Substitutions in a nanobody against a histidine kinase domain

The target was a signal transduction histidine kinase dimerisation/phosphoacceptor domain-containing protein from unclassified Acidobacteriota.

Target sequence: MAPEAGSRPPQAPPDLGPDLSQAFHRLNNQLGVILANAELLEARLSDDTQRARAGLVVSGALDAISAVQELRRLIVISVPPAR

Starting nanobody, numbered sequentially along the chain: QVQLVESGGGSVQAGGSLRLSCAASGRTSEIYMWAWFRQAPGKERENVAVILRRGGRTYYAESVKGRFTISRDNAKNTVYLQMNSLKPEDTAVYYCAAADPYSTGNTLEELIKYWGQGTQVTVSS

A model of the two together, with the target as the first chain:
């Protein structure tokens, strides 16, 4: 009698559902728009204090983009595989 | 008054690489944001990558992150898009784009003031 093959193929990695995927796309798009506008504003400002404030907005937007990417990763690894 | 001219498009097999170039001329000192957009047949144009003038800050669409790299050569007024590990889904017309400090908008595309003519990239299986 031949040995049985494994009972099932490897399961695909889990994926975000369409609602979560859309929410991340919207969030990333808005952070990108915030970043771009803040960078363009920083380029226009001549006052040192106002330029520094715009620079902090740029840095905050970059950090938020990184945090969103980490949140996406954490949600993906926390969701049980779909059947 | 800025003109953008793309080059480097072509055909490549899946898994291959291409490097796109975008040469800028005219009043290039006013460019503060460079971007690459792409449009596949029957789809809306989408942002692929952005590079900002100060600090060389970059960001990428999720679908290309880790595979594509945007960079800039200030001496040549040229922006590049290095595309590695290409997939058939990357097939599109690629556009170079630029914004100046007066640009405002609610989307990355709305910020763009200057567009190139586009260069075709075709990735075959």
């Amino acid at each position: 009698m031949a040995p049985e093959a494994g009972s099932r193929p490897p399961q695909a990695p889990p994926d975000l559902g369409p609602d979560l995927s859309q929410a991340f796309h919207r969030l990333n798009n808005q952070l990108g728009v915030i970043l771009a506008n803040a960078e363009l504003l920083e380029a226009r400002l001549s006052d040192d204090t106002q330029r520094a404030r715009a620079g902090l907005v740029v840095s905050g937007a970059l950090d938020a983009i990184s945090a969103v990417q980490e949140l996406r990763r954490l949600i993906v690894i926390s969701v049980p595989p779909a059947r | 008054q800025v003109q953008l001219v793309e080059s480097g498009g072509g055909s490549v097999q899946a898994g291959g690489s291409l490097r796109l170039s975008c040469a800028a001329s005219g009043r290039t000192s006013e460019i503060y944001m460079w971007a690459w957009f792409r449009q596949a047949p029957g789809k809306e144009r989408e942002n692929v990558a952005v590079i900002l003038r100060r600090g060389g800050r970059t960001y990428y669409a999720e679908s290309v992150k880790g595979r594509f790299t945007i960079s800039r050569d200030n001496a040549k007024n040229t922006v590049y898009l290095q595309m590695n590990s290409l997939k058939p889904e990357d097939t599109a017309v690629y556009y170079c784009a630029a914004a100046d400090p007066y640009s405002t908008g609610n989307t990355l595309e709305e910020l763009i003031k200057y567009w190139g003519q586009g260069t075709q990239v075709t990735v075959s299986s």

All structures and binding outcomes here were computed, and none was measured.

Round 1. Asp100Glu and Tyr102Trp, both in CDR3, together read as a loss for predicted binding. In the parent, Asp100 only grazed the target's Leu40, while Tyr102 rested against its Arg44. Both substitutions kept the character of the side chain and enlarged it. The variant could not be placed reliably on the target, so neither could be singled out as the cause.

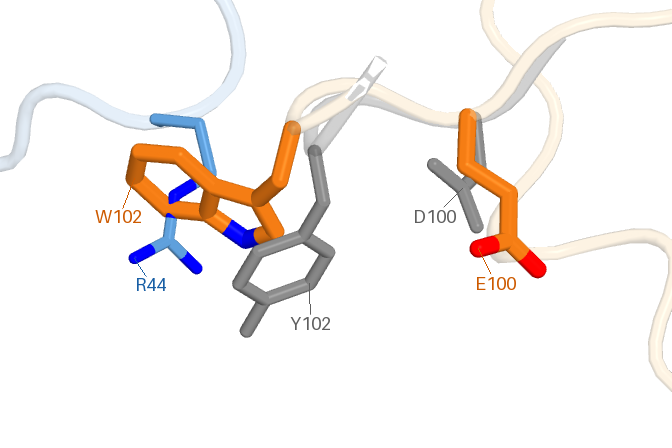
Asp100Glu and Tyr102Trp overlaid on the parent's pose near target Arg44, with old side chains in gray, new ones in orange and target residues in blue. Only one of the repeated predictions is pictured each time, with dashes for its possible hydrogen bonds; the discussion ignores those that don't recur across predictions.

Round 2. When Pro101Leu was introduced in CDR3, the modelled complex was weaker. Pro101 had lain against the target's Ala43 and Arg44, and the leucine variant had no dependable pose. Leucine keeps a nonpolar surface but frees the backbone that proline restrains, which may have mattered in this parent.

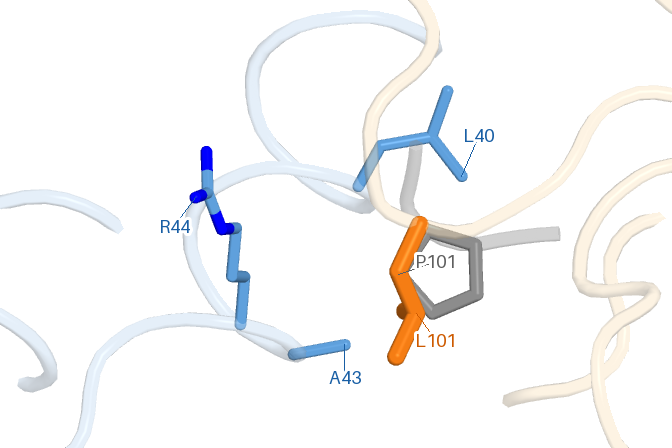
Pro101Leu with target Leu40, Ala43 and Arg44.

Round 3. The Asp100Gln variant was a weaker predicted binder than the parent. Its position on the target was uncertain, and the faint contact between Asp100 and the target's Leu40 did not explain the loss. Since glutamate had also appeared in a weaker variant, the short aspartate side chain may have helped shape CDR3.

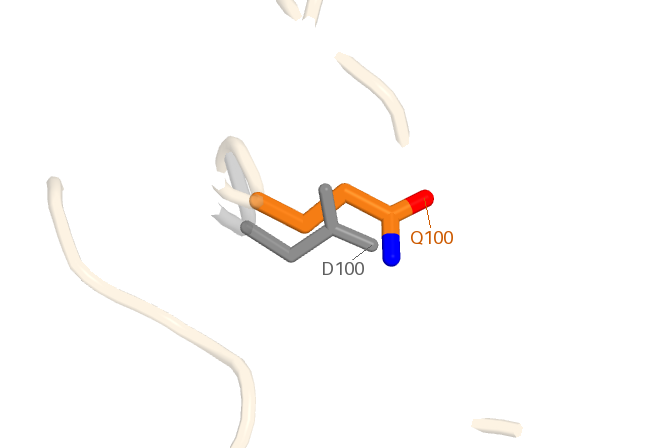
Asp100Gln overlaid on the parent's pose, with no target residue close enough to be drawn.

Round 4. With Gly105Glu and Leu111Arg in CDR3, the binder appeared in the model to bind less tightly. The Gly105 backbone had hydrogen-bonded to the target's Asn37, and Leu111 had brushed Ala36, Asn37 and Leu40. No trustworthy pose emerged. Charges may have been poorly suited to this uncharged stretch of helix, though the two effects could not be separated.

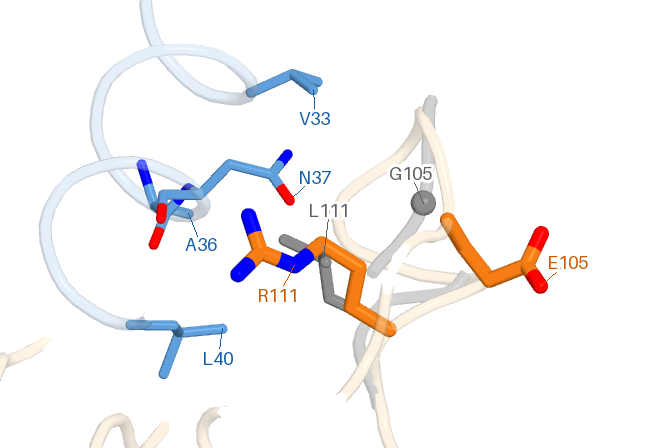
Gly105Glu and Leu111Arg overlaid on the parent's pose beside target Val33, Ala36, Asn37 and Leu40.

Round 5. After Tyr102Phe and Ser103Thr in CDR3, the binder was expected to bind more loosely. The pair removed a hydroxyl from the ring lying on the target's Arg44 and added a methyl to a residue that skimmed Asn37 and Leu40. Even these conservative changes left the pose unresolved, and the parent's contacts offered no clear reason.

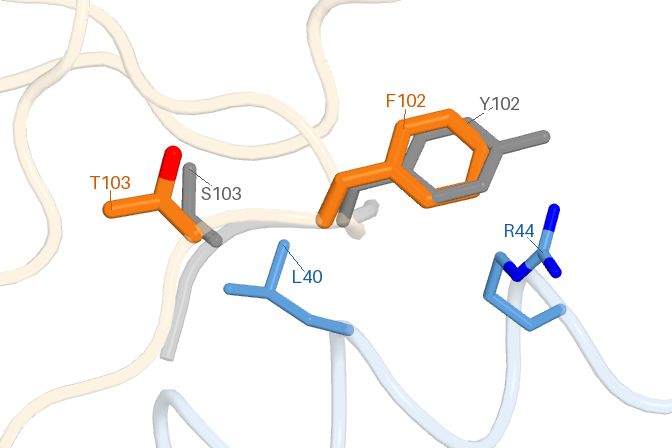
Tyr102Phe and Ser103Thr overlaid on the parent's pose near target Leu40 and Arg44.

Round 6. Asn106Phe in CDR3 amounted to a loss for computed binding. Asn106 had made only glancing contact with the target's Gln30 and Val33. A large aromatic ring may have been hard to accommodate there, but the variant gave no reliable pose in which to check.

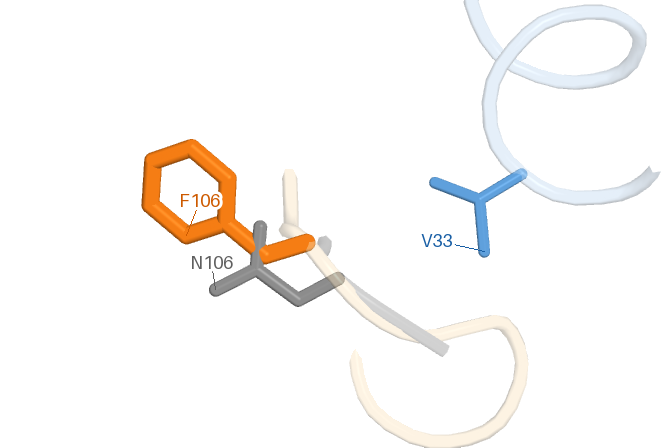
Asn106Phe beside target Val33.

Round 7. When Pro101Gly was introduced, the predicted complex was weaker. Glycine removed the ring that had met the target's Ala43 and Arg44, and again no convincing pose was found. Both replacements of this proline allowed more backbone motion, suggesting that this parent benefited from a stiff CDR3.

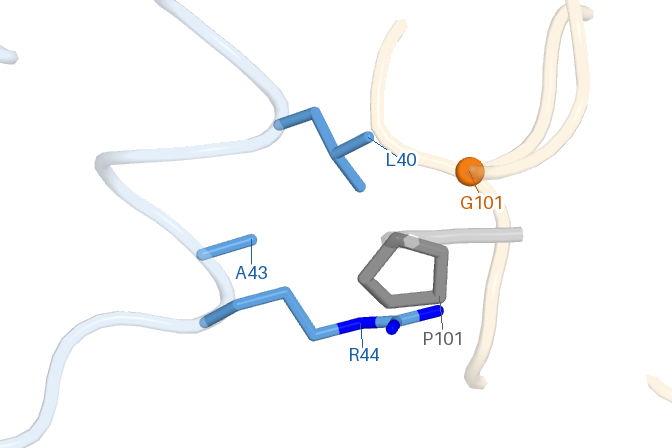
Pro101Gly with target Leu40, Ala43 and Arg44.

Round 8. The Arg57Asn variant, altered in CDR2, was a far stronger predicted binder than the parent. Arg57 had formed a salt bridge with the target's Glu39 and lain across Val58 and Leu62. Asn57 hydrogen-bonded to Glu39 and still touched Leu62. Elsewhere, the binder's Met33 gained contact with the target's Leu40, and its Leu52 with Ala36. The shorter side chain probably let the binder settle against the helix, which outweighed losing the salt bridge. This variant became the parent.

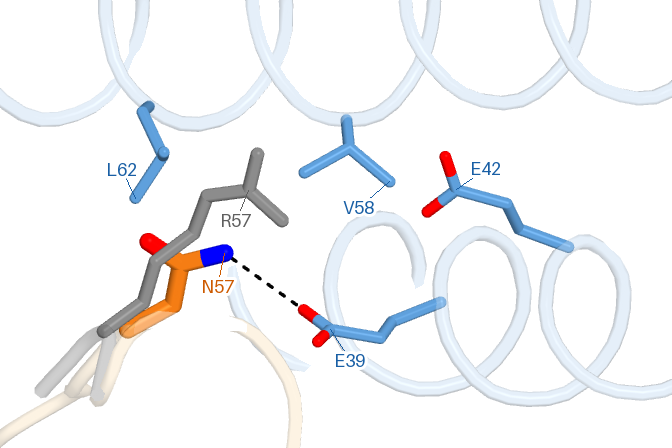
Arg57Asn with target Glu39, Glu42, Val58 and Leu62.

Round 9. With Leu52Ser in CDR2, the binder was predicted to hold the target less tightly. Leu52 had covered the target's Leu35, Ala36 and Glu39, whereas serine only hydrogen-bonded to Glu39. The binder's Met33 reached Ala36, Asn57 leaned on Glu39 and Tyr59 bonded to Asn29. These additions apparently could not replace nonpolar cover over Leu35 and Ala36.

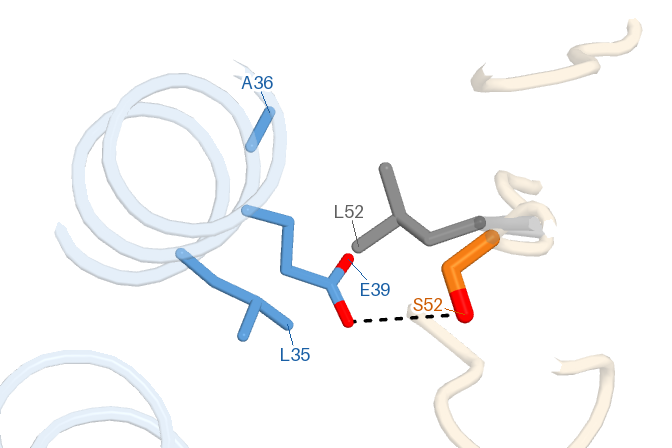
Leu52Ser with target Leu35, Ala36 and Glu39.

Round 10. After Arg53Gly and Arg54Thr in CDR2, the modelled binder bound much more loosely. Arg53 had scarcely reached the target's Glu39, and glycine made no lasting contact. Arg54 had formed a backbone hydrogen bond to Glu39 and a salt bridge with Glu42, while Thr54 only hydrogen-bonded to Glu39. The binder's Tyr32 gained contact with Leu40. Removing positive charge beside two target glutamates was a plausible cause, though glycine may also have loosened the loop.

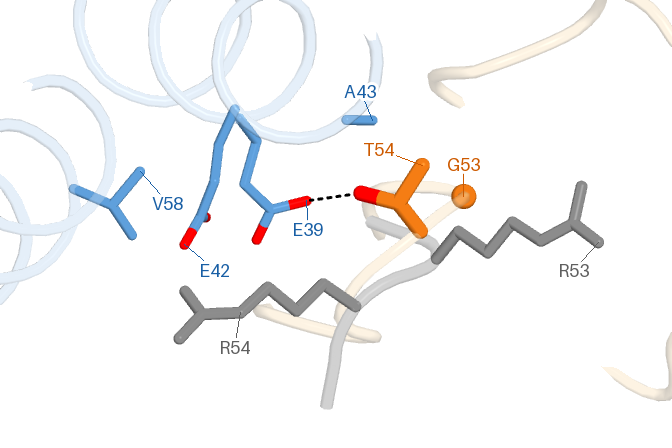
Arg53Gly and Arg54Thr with target Glu39, Glu42, Ala43 and Val58.

Round 11. Tyr59Trp in CDR2 came out as a gain for predicted binding. In the parent, Tyr59 hydrogen-bonded to the target's Asn28 and rested on Asn28, Asn29 and Gly32. Tryptophan kept these contacts and added a hydrogen bond to the Asn28 backbone, although the binder's Met33 lost touch with Leu40. Glycine leaves a helix surface exposed, so Gly32 probably offered room for the broader ring. The substitution was carried forward.

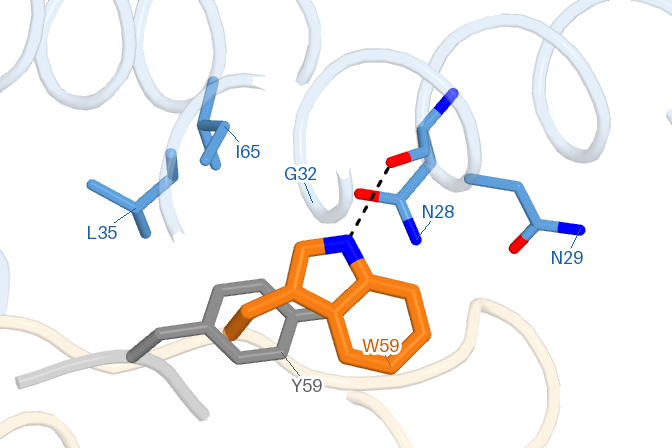
Tyr59Trp with target Asn28, Asn29, Gly32, Leu35 and Ile65.

Round 12. When Leu52Phe and Gly55Arg were introduced in CDR2, the computed complex was tighter. Phe52 covered the same target residues as leucine: Leu35, Ala36 and Glu39. Gly55 had made no persistent contact, but Arg55 formed a salt bridge with Glu42 and lay against Val58. The binder's Arg54 gained contact with Ala43, and its framework Lys65 bonded to Gln69. Arg54 lost its backbone bond to Glu39, and Trp59 lost one hydrogen bond to Asn28 while keeping the one to that residue's backbone. Fuller nonpolar cover and better charge pairing could each have helped, and both substitutions entered the parent.

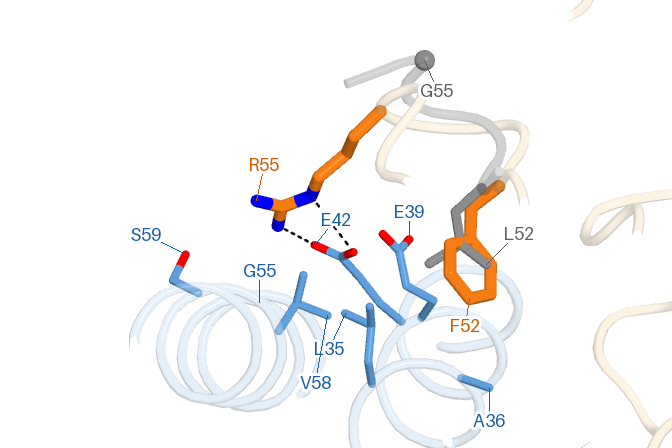
Leu52Phe and Gly55Arg with target Leu35, Ala36, Glu39, Glu42, Gly55, Val58 and Ser59.

Round 13. The Phe52Arg variant was a much weaker binder than the parent in the prediction. Arginine formed a salt bridge with the target's Glu39 but gave up Leu35 and Ala36. The binder's Arg54 lost Glu42 and Ala43, while also leaving the like-charged target Arg51. New contacts of Met33 with Ala36, and of Trp59 and Glu62 with Asn28, did not compensate. As with serine, a polar bond to Glu39 seemed a poor exchange for hydrophobic packing.

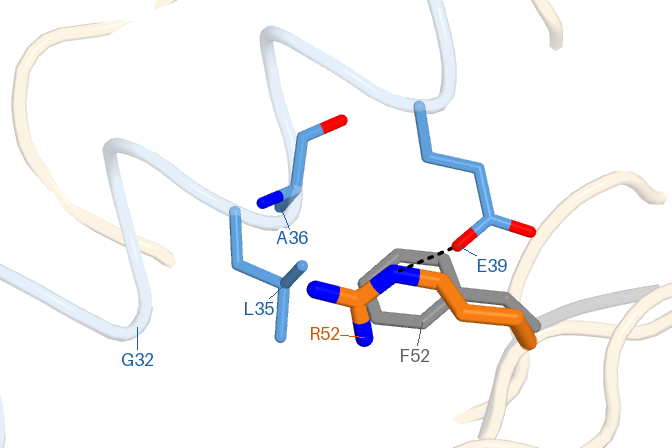
Phe52Arg with target Gly32, Leu35, Ala36 and Glu39.

Round 14. With Gly105Leu and Leu108Val in CDR3, the binder appeared less tightly bound in the model. Leu105 retained the backbone hydrogen bond to the target's Asn37. Leu108 had spanned Gly32 and Val33, but the shorter valine reached only Val33. Contacts also disappeared between the binder's Trp59 and Asn29, Glu62 and His25, and Pro101 and Ala43. Such scattered losses suggested a shift of the whole binder, which either substitution could have caused.

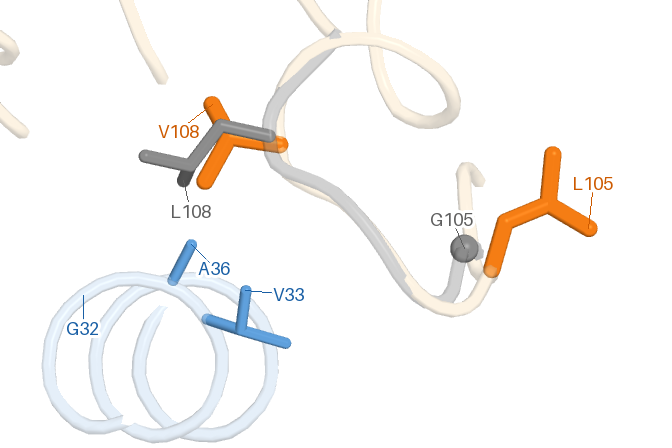
Gly105Leu and Leu108Val with target Gly32, Val33 and Ala36.

Round 15. After Asn106Val, the binder was expected to bind about as before. Valine, like asparagine, only brushed the target's Val33, so its nonpolar surface apparently had little to bury. Phenylalanine had fared worse here, but it was larger and had been tested in an earlier parent. Asn106 was retained.

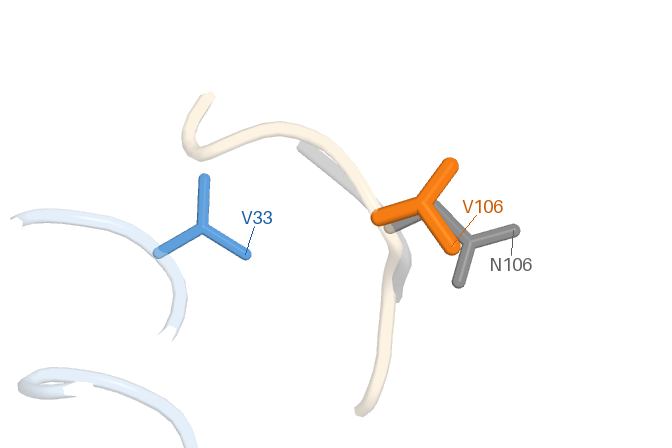
Asn106Val beside target Val33.

Round 16. Pro101Leu with Leu108Tyr made little difference to predicted binding. Leu101 met the target's Ala43 and Arg44 just as proline had. Tyr108 kept leucine's contacts with Gly32 and Val33, added Ala36 and hydrogen-bonded to the Gly32 backbone. Pro101Leu had been unfavorable in round 2, so either the improved parent tolerated it or the tyrosine offset its cost. Neither substitution was kept.

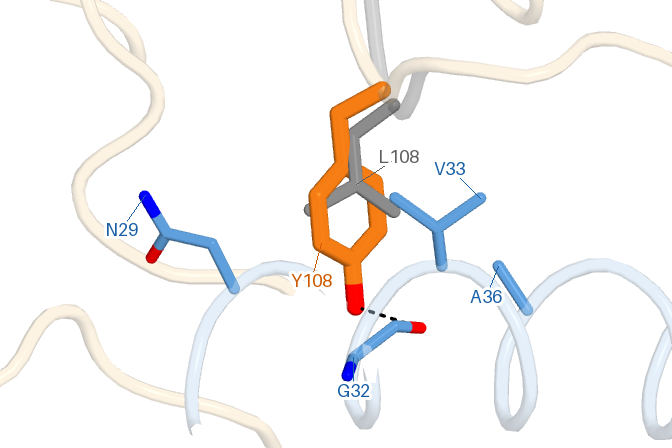
Leu108Tyr with target Asn29, Gly32, Val33 and Ala36.

Round 17. When Phe52Lys was introduced, the modelled complex was far weaker. Lysine touched only the target's Glu39, without a salt bridge, and abandoned Leu35 and Ala36. As in round 13, the binder's Met33 picked up Ala36, while Arg54 drew away from Glu42, Ala43 and Arg51. A positive charge at position 52 seemed both to uncover the nonpolar patch and to unsettle the neighboring loop.

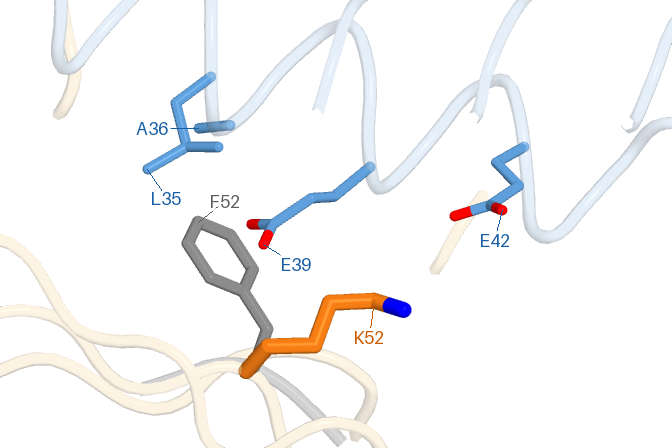
Phe52Lys with target Leu35, Ala36, Glu39 and Glu42.

Round 18. The variant carrying Tyr102Gln and Gly105Phe was a weaker predicted binder than the parent. Gln102 lost tyrosine's contact with the target's Arg44. Phe105 lay against Ala36 and Asn37 but lacked glycine's backbone bond to Asn37. The binder's Tyr32 gained Leu40 and Arg44, Arg54 packed against Glu42, and both Arg54 and Pro101 left Ala43. Losing either the aromatic contact or the hydrogen bond could have accounted for the decline.

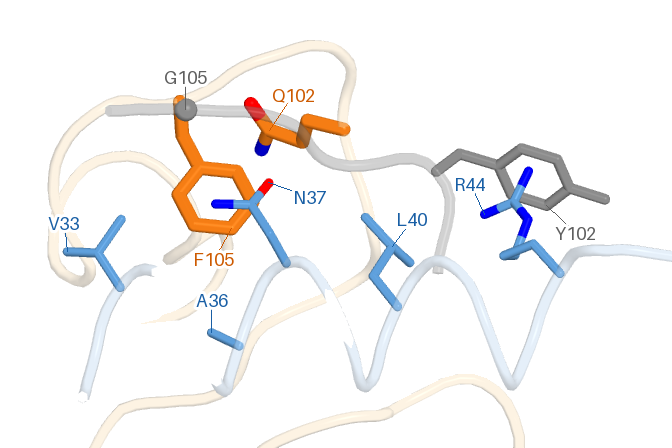
Tyr102Gln and Gly105Phe with target Val33, Ala36, Asn37, Leu40 and Arg44.

The best design was that of round 12, carrying Leu52Phe, Gly55Arg, Arg57Asn and Tyr59Trp. It had a confidently modelled interface and was predicted to bind far better than the starting nanobody.

Final sequence: QVQLVESGGGSVQAGGSLRLSCAASGRTSEIYMWAWFRQAPGKERENVAVIFRRRGNTWYAESVKGRFTISRDNAKNTVYLQMNSLKPEDTAVYYCAAADPYSTGNTLEELIKYWGQGTQVTVSS

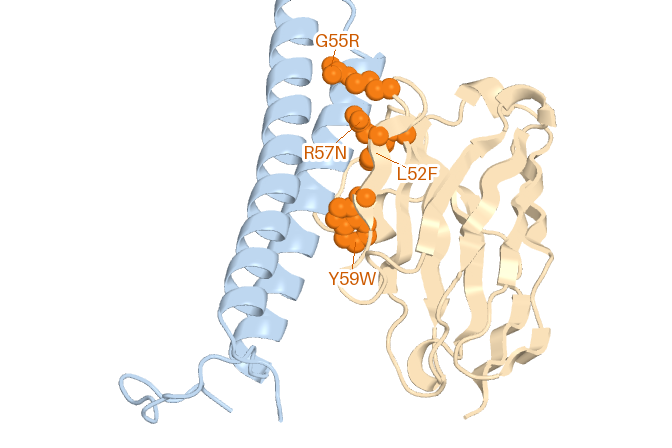
The whole final complex, with the target in pale blue, the binder in pale orange and side chains that differ from the start as orange spheres.

Against this helical target, the predictions favored an interface built around CDR2. Binder position 52 needed a sizeable hydrophobic side chain, leucine or phenylalanine, over the target's Leu35 and Ala36. Position 57 did much better with a short, neutral hydrogen-bonding partner for Glu39 than with arginine, and position 59 preferred tryptophan against Asn28, Asn29 and Gly32. Arginines at 54 and 55 paired with Glu42, although neither was tested alone. Framework residues extended the contact, with Tyr60 and Lys65 bonding to the target's Asn28, Lys65 also to Gln69, and Glu62 pairing with Arg72.

In CDR3, the predictions favored keeping what was there: Pro101 and Tyr102 against the target's Ala43 and Arg44, Gly105 at Asn37, Leu108 over Gly32 and Val33, and Leu111 on Leu40. No variant of this loop improved predicted binding, though many changes were tested only in pairs. The predictions argued against polar or charged residues at 52, stripping out the arginines at 53 and 54 together, and lengthening Asp100. They also showed that a salt bridge to Glu39 was not worth having at the expense of close packing on the helix.